# A nanobody against a GIY-YIG domain protein

Our starting design is a nanobody that sits across strands and helices of its target, a GIY-YIG domain-containing protein from Peptoniphilaceae. Every structure and binding change we discuss is computed, not measured.

The target: MYYLYILECADKSLYTGITNDFSKRIKMHNNGKASKYTRARLPVNYVFMKKIDNKSDALKLEIKTKKLTRDDKLKLINSNENEINEILKKA

The starting nanobody: AVQLQASGGGFVQPGGSLRLSCAASGFTETILSMGWFRQAPGKEREFVSAIKWRNGRAYYADSVKGRFTISRDNSKNTVYLQMNSLRAEDTATYYCAASHLTVMTTVSDVDYWGQGTQVTVSS

The two are predicted to dock like this:
Amino acid sequence: MYYLYILECADKSLYTGITNDFSKRIKMHNNGKASKYTRARLPVNYVFMKKIDNKSDALKLEIKTKKLTRDDKLKLINSNENEINEILKKA
Amino acid sequence: AVQLQASGGGFVQPGGSLRLSCAASGFTETILSMGWFRQAPGKEREFVSAIKWRNGRAYYADSVKGRFTISRDNSKNTVYLQMNSLRAEDTATYYCAASHLTVMTTVSDVDYWGQGTQVTVSS
């Protein structure tokens, strides 16, 4: 089971990732052991979490989500399931 | 361990109102949604309403829009469901629910369930 997530960093920037263990992943980020981007912008917190059935689909959705503008990421964070799917379909 | 305690159910006439409460203990920062499901006799448990924990944005099943309002108190890790203009078809056991997902709309999305509280709407 995989998850597509978005973090809000201390500077309010948004970071996209995937994980199969969101509890471990947030700890790795906040311990500075996950990403150079987030290590420079601690602390970070989840603001979006979506379940994805398999790794291949999660990797594809991560790529699409990373290409979104900040405004579209904010729409994703604030949207219902149908709206989320529409945003990710068009990415 | 996350535990959810629901209260506020009861008996009410059609057109009446009730307010449900659900307090979470053991709440963690990875919980991103809290809300309510309900189950009427002979039916499957269905989504009613939820709130995104980080920004307070609420969402509703079509059958309750305009009649039910969900709200939260972050300091108490508590959600409330104000149920107005109640109808006989709202009769059900109501379950508080919480999830690590941002959108919680199906039973498979739920990570933690509370005990049910009965709501009965009858003349």

Numbering is sequential along each chain, with no antibody scheme. The nanobody's CDR3 loop lies along the target strand from F48 to K51, pairing backbones at M49. CDR1 rests against target F22, Y46 and M49, while CDR2 reaches a helix end around target I77 to S79. We compare each design with the best so far, the incumbent.

Design 1. We begin with K52→V in CDR2, where lysine hydrogen-bonds to the backbone of target I77, N78 and S79. The variant is predicted to be a poorer binder, so the incumbent stays. Valine only grazes target I77, and probably lacks both the reach and the donor group this site needs.

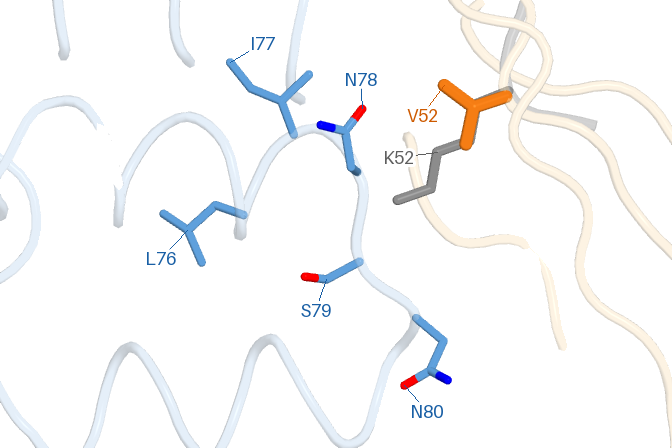
K52→V beside target I77, N78 and S79, with the old side chain gray, the new one orange and target residues blue. Here and below, any dashes link polar atoms that lie close in one sampled model; the text counts only contacts that most of the models share.

Design 2. Next is L101→F in CDR3, where leucine rests against target Y3, M49, K50 and K51. Predicted affinity falls sharply, and we keep leucine. Phenylalanine retains most of those neighbours but loses target K50, suggesting that a rigid ring fits this surface less well.

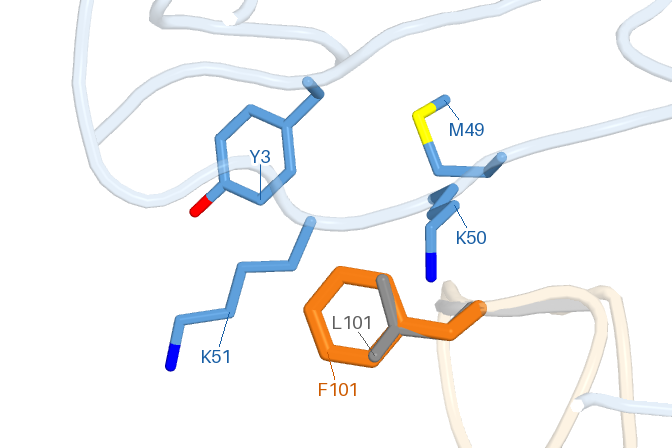
L101→F with target Y3, M49, K50 and K51.

Design 3. Here S33→T and N55→W come together. Binder S33 has no consistent target contact, and N55 hydrogen-bonds to target N78. The pair is predicted to benefit binding, and this becomes the incumbent. T33 still has no partner, W55 lies against target L74 and I77, and binder L32 picks up target V47. Covering hydrophobic surface with tryptophan is a plausible explanation, but we cannot credit either substitution separately.

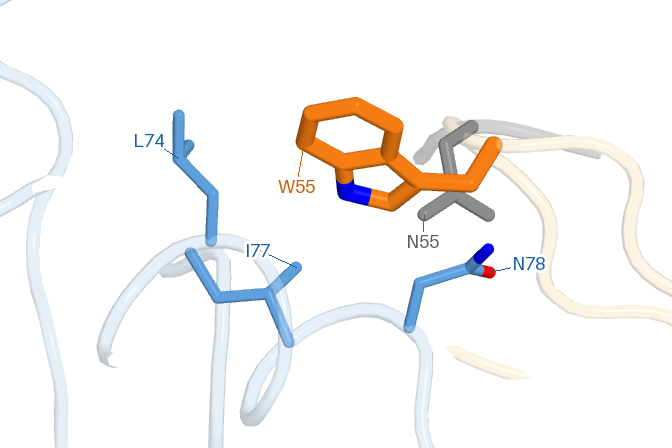
N55→W with target L74, I77 and N78.

Design 4. In CDR1, E29→R replaces a glutamate that just brushes target N45. The variant is modelled as binding about as well as the incumbent, which stays. Arginine skims target N45 and Y46, so charge seems to matter little at this edge.

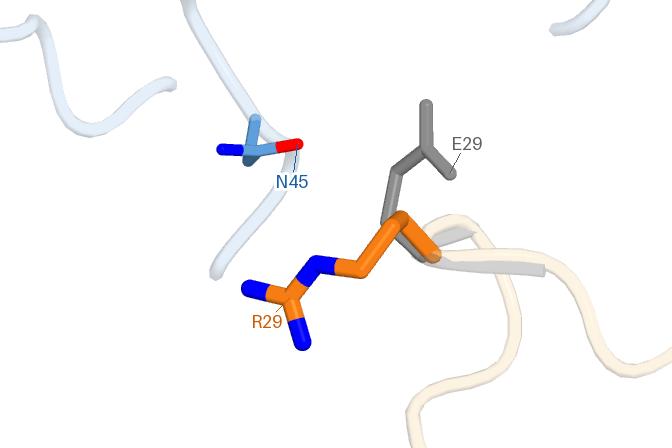
E29→R beside target N45.

Design 5. Now take R54→Y. In the incumbent, this arginine forms a salt bridge with target E8 and leans on V47. Computed affinity decreases, so arginine remains. Tyrosine still touches both residues and hydrogen-bonds to E8, but a neutral hydroxyl probably cannot replace the attraction between opposite charges.

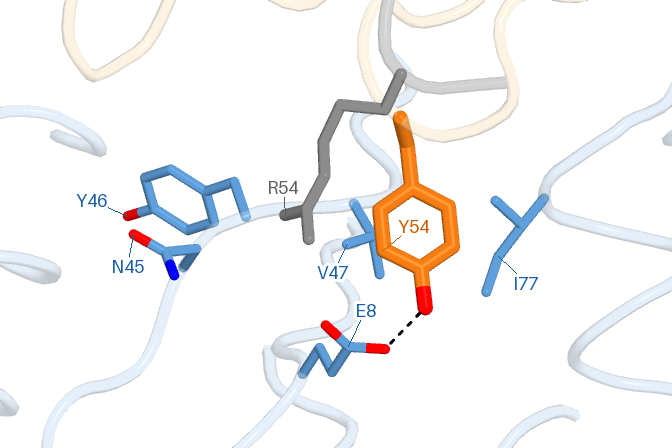
R54→Y with target E8, N45 and V47.

Design 6. T30→D puts a charge where threonine rests on target Y46. The substitution is predicted to be roughly neutral for binding and is not kept. Aspartate makes only glancing contact with target I26 and Y46, so a looser fit here appears tolerable.

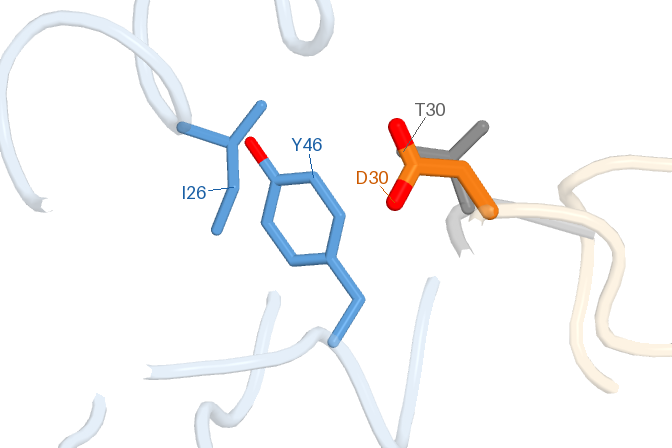
T30→D with target I26 and Y46.

Design 7. We apply L101→F to the present incumbent, whose leucine contacts target Y3, M49 and K51. The variant is predicted to be a much weaker binder and is dropped. The ring adds target F22 and K50, while binder S108 loses its backbone hydrogen bond to target K51. The extra bulk may displace the loop, so touching more residues need not mean fitting better.

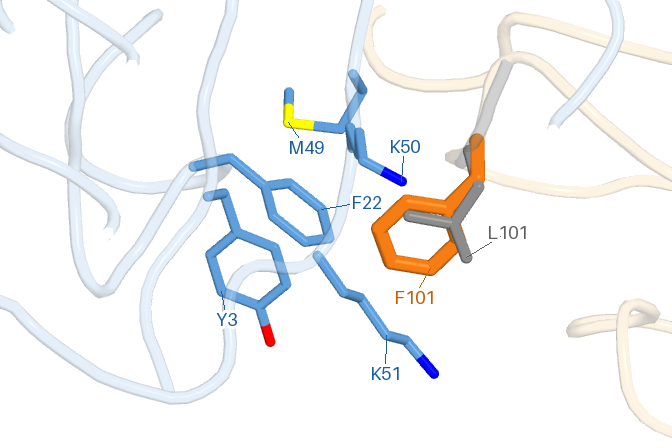
L101→F among target Y3, F22, M49, K50 and K51.

Design 8. This design combines T102→N and S108→N. Binder T102 sits on target F48 and hydrogen-bonds to the M49 backbone through both its backbone and its side chain; the S108 backbone bonds to target K51. Predicted affinity drops steeply, and neither is kept. N102 preserves the backbone pairing, but its side chain bonds to the target I77 backbone instead, and N108 hardly meets K51. Either change could loosen CDR3's hold on the strand.

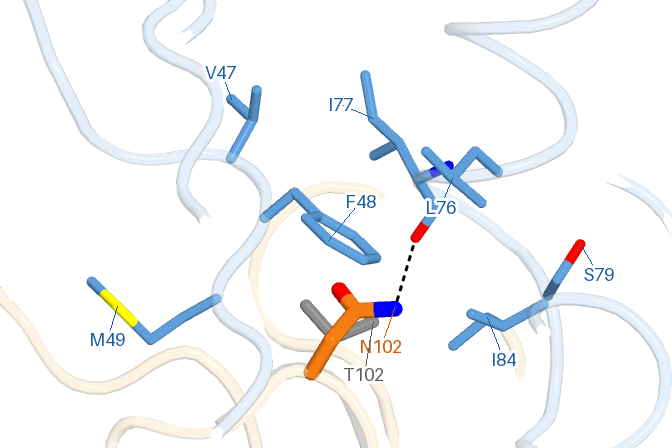
T102→N with target F48, M49 and I77.

Design 9. T30→V exchanges a hydroxyl for a methyl on the residue touching target Y46. This is predicted to harm binding greatly, so threonine stays. Valine contacts target F22 in place of Y46, and the hydrogen bond from binder S108 to target K51 disappears. Perhaps this small change shifts how the whole nanobody sits.

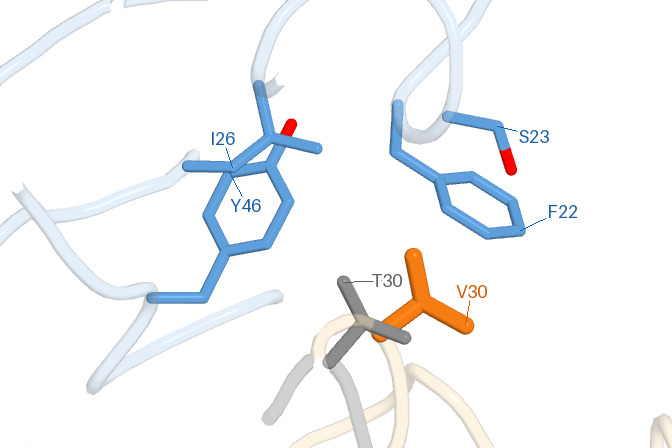
T30→V with target F22, I26 and Y46.

Design 10. Consider L101→Y, at the leucine lying against target Y3, M49 and K51. The variant is modelled as a far poorer binder, and the incumbent stands. Tyrosine loses target M49, and binder S108 loses its bond to target K51. As with phenylalanine, an aromatic ring seems to suit the space badly.

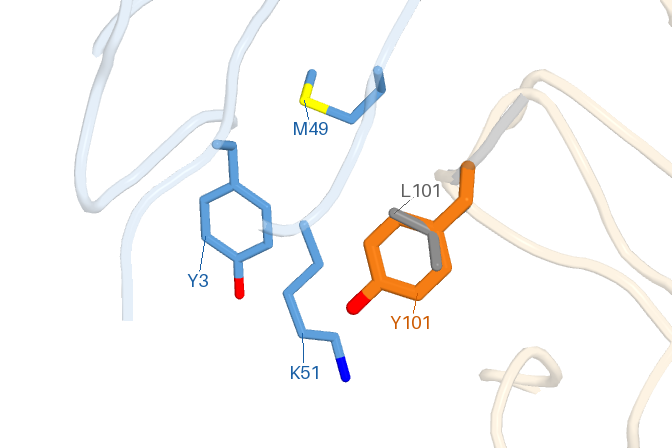
L101→Y with target Y3, M49 and K51.

Design 11. K52→N replaces a lysine that now lies along target N78 and S79 and hydrogen-bonds to the S79 backbone. Expected affinity decreases, and we keep lysine. Asparagine, like valine, scarcely reaches target I77. Polarity alone appears insufficient; length, positive charge or both probably matter.

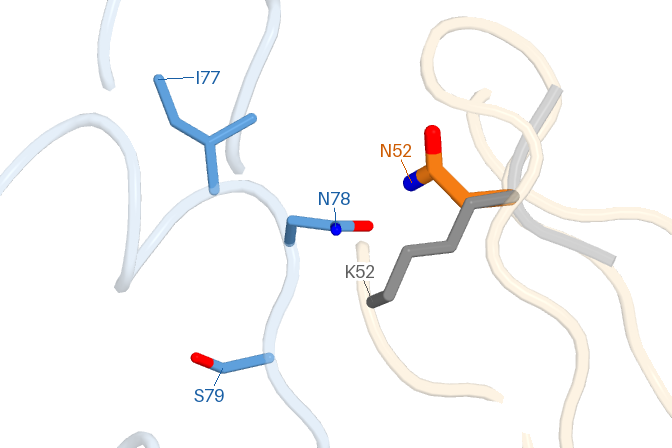
K52→N with target I77, N78 and S79.

Design 12. E29→Y changes the glutamate that lightly touches target N45. The predicted effect on binding is about neutral, so the incumbent stays. Tyrosine settles against target I26, but this new contact apparently adds little, which fits a peripheral position.

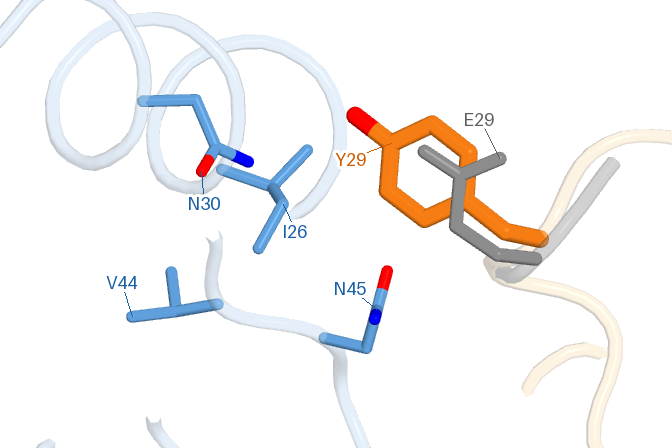
E29→Y with target I26, N30, V44 and N45.

Design 13. Back in CDR3, V103→F enlarges a residue resting on target N80 and E81. The variant is predicted to bind much more weakly and is set aside. Phenylalanine touches the same residues, so the contacts do not explain the size of the loss. Crowding is one possibility.

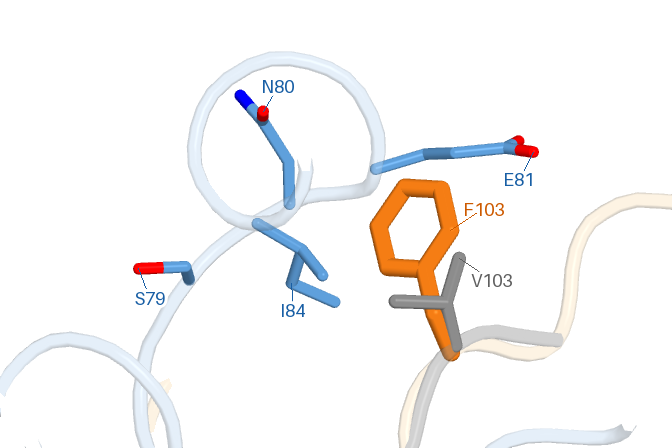
V103→F with target S79, N80, E81 and I84.

Design 14. Now R57→K. The arginine lies against target N78, hydrogen-bonds to its backbone and forms a salt bridge with target E83. Computed affinity is roughly maintained, and the incumbent remains. Lysine keeps only the packing against N78. The lost bonds may contribute little, perhaps because water competes for them.

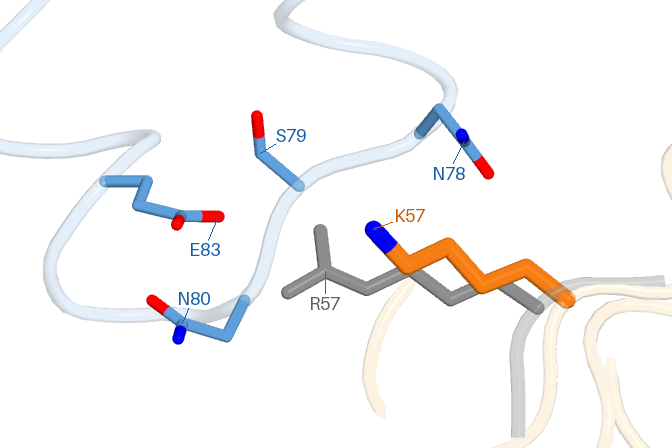
R57→K with target N78 and E83.

Design 15. T30→M lengthens the side chain that meets target Y46. The substitution is predicted to help binding, and we carry it forward. Methionine has the same partner, so the contacts offer no clear explanation, though its flexible chain may fit the ring better. Notice that valine, also hydrophobic, leaves Y46, whereas the tolerated aspartate stays just in touch.

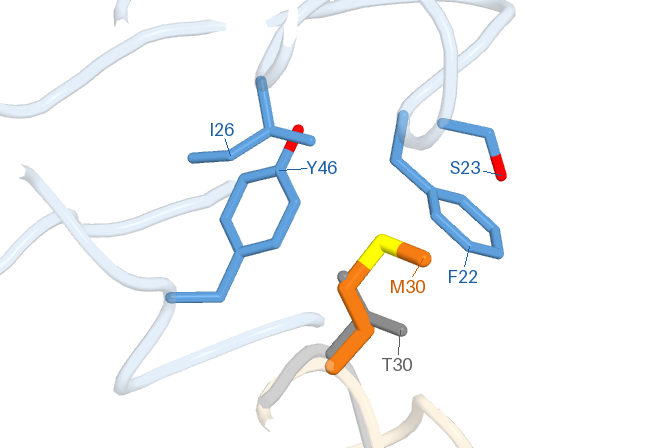
T30→M with target F22, I26 and Y46.

Design 16. In CDR2, Y59→D replaces a tyrosine with no lasting target contact. The variant is modelled as an improved binder and becomes the incumbent. Aspartate merely brushes target N80, too little to explain the gain. An indirect effect on charge or loop shape is possible.

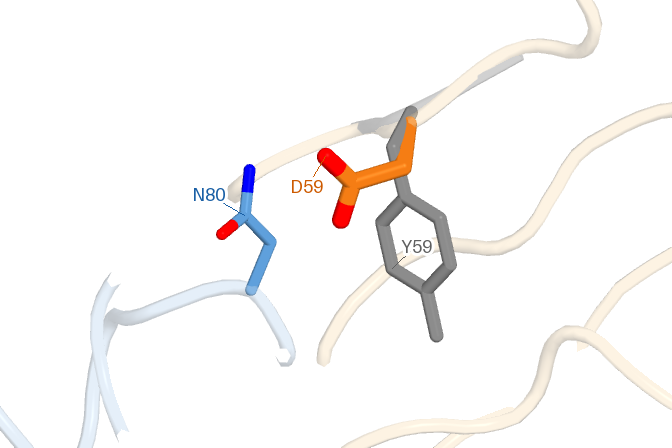
Y59→D beside target N80.

Design 17. L101→D puts an acid where leucine meets target Y3, M49 and K51. Predicted affinity decreases, so leucine stays. Aspartate forms a salt bridge with target K50 and hydrogen-bonds to the K51 backbone, and binder D111 gains a salt bridge with K51. But position 101 loses target Y3 and M49, and the polar gains probably fail to repay that hydrophobic packing.

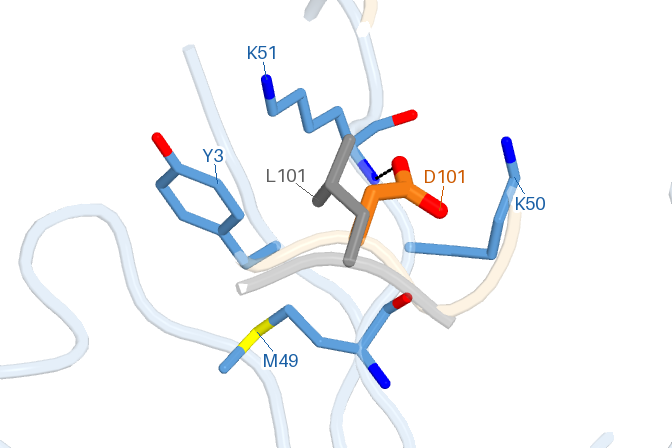
L101→D with target Y3, M49, K50 and K51.

Design 18. T105→N alters a CDR3 residue with no regular partner on the target. It is predicted to make little difference to binding and is not adopted. Asparagine only skims target E81, suggesting that this position lies mostly outside the interface.

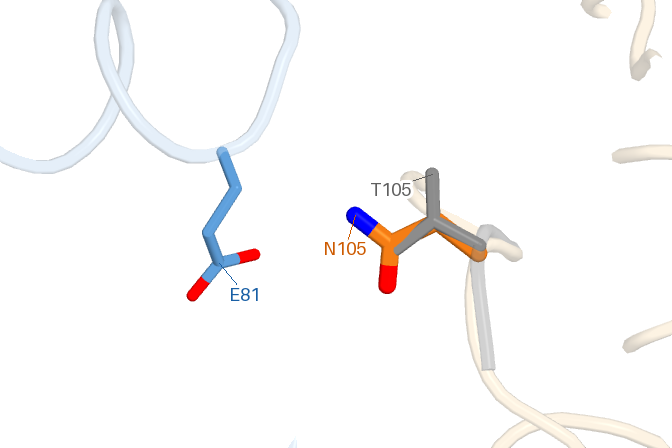
T105→N beside target E81.

Design 19. In CDR1, L32→W replaces a leucine now nestled against target V47, F48 and M49. The variant is predicted to be a severely compromised binder, and we keep leucine. Tryptophan makes no stable target contact, probably because it is too large for the space and turns away.

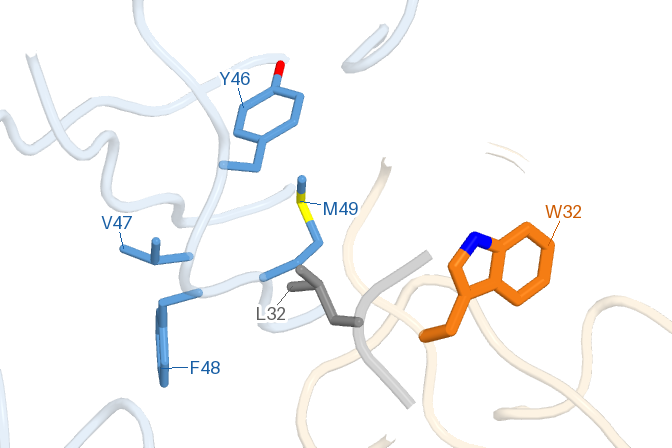
L32→W with target Y46, V47, F48 and M49.

The best overall is design 16, which carries S33→T, N55→W, T30→M and Y59→D. It is predicted to bind far better than the starting nanobody, and its interface is modelled with confidence.

Its sequence: AVQLQASGGGFVQPGGSLRLSCAASGFTEMILTMGWFRQAPGKEREFVSAIKWRWGRADYADSVKGRFTISRDNSKNTVYLQMNSLRAEDTATYYCAASHLTVMTTVSDVDYWGQGTQVTVSS

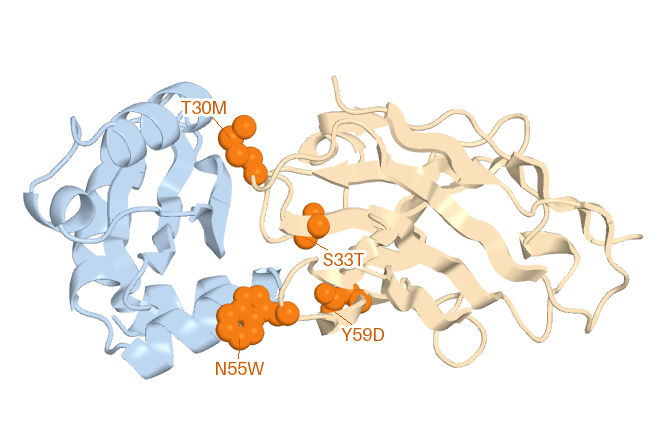
The final complex, with the target pale blue, the binder pale orange and side chains that differ from the start as orange spheres.

So what does this target want? Along its V47 to K51 strand, the predictions favor medium-sized aliphatic side chains, with leucine at binder positions 32 and 101. They also favor keeping binder T102 and S108, tested only together, which hydrogen-bond to that strand. Nearby, a compact V103 suits target N80 and E81, and methionine at binder position 30 suits target Y46.

In CDR2, the predictions favor a long, positive K52 reaching the target backbone at S79, and R54 paired with target E8. Binder W55 covers target I77 and is favored in combination with T33, while D59 is favored for reasons that remain unclear. Binder positions 29, 57 and 105 tolerate the substitutions tried.

What the predictions tell us to avoid is aromatic bulk at binder positions 32, 101 and 103, aspartate at 101, valine at 30, short neutral side chains at 52, and giving up the salt bridge at 54.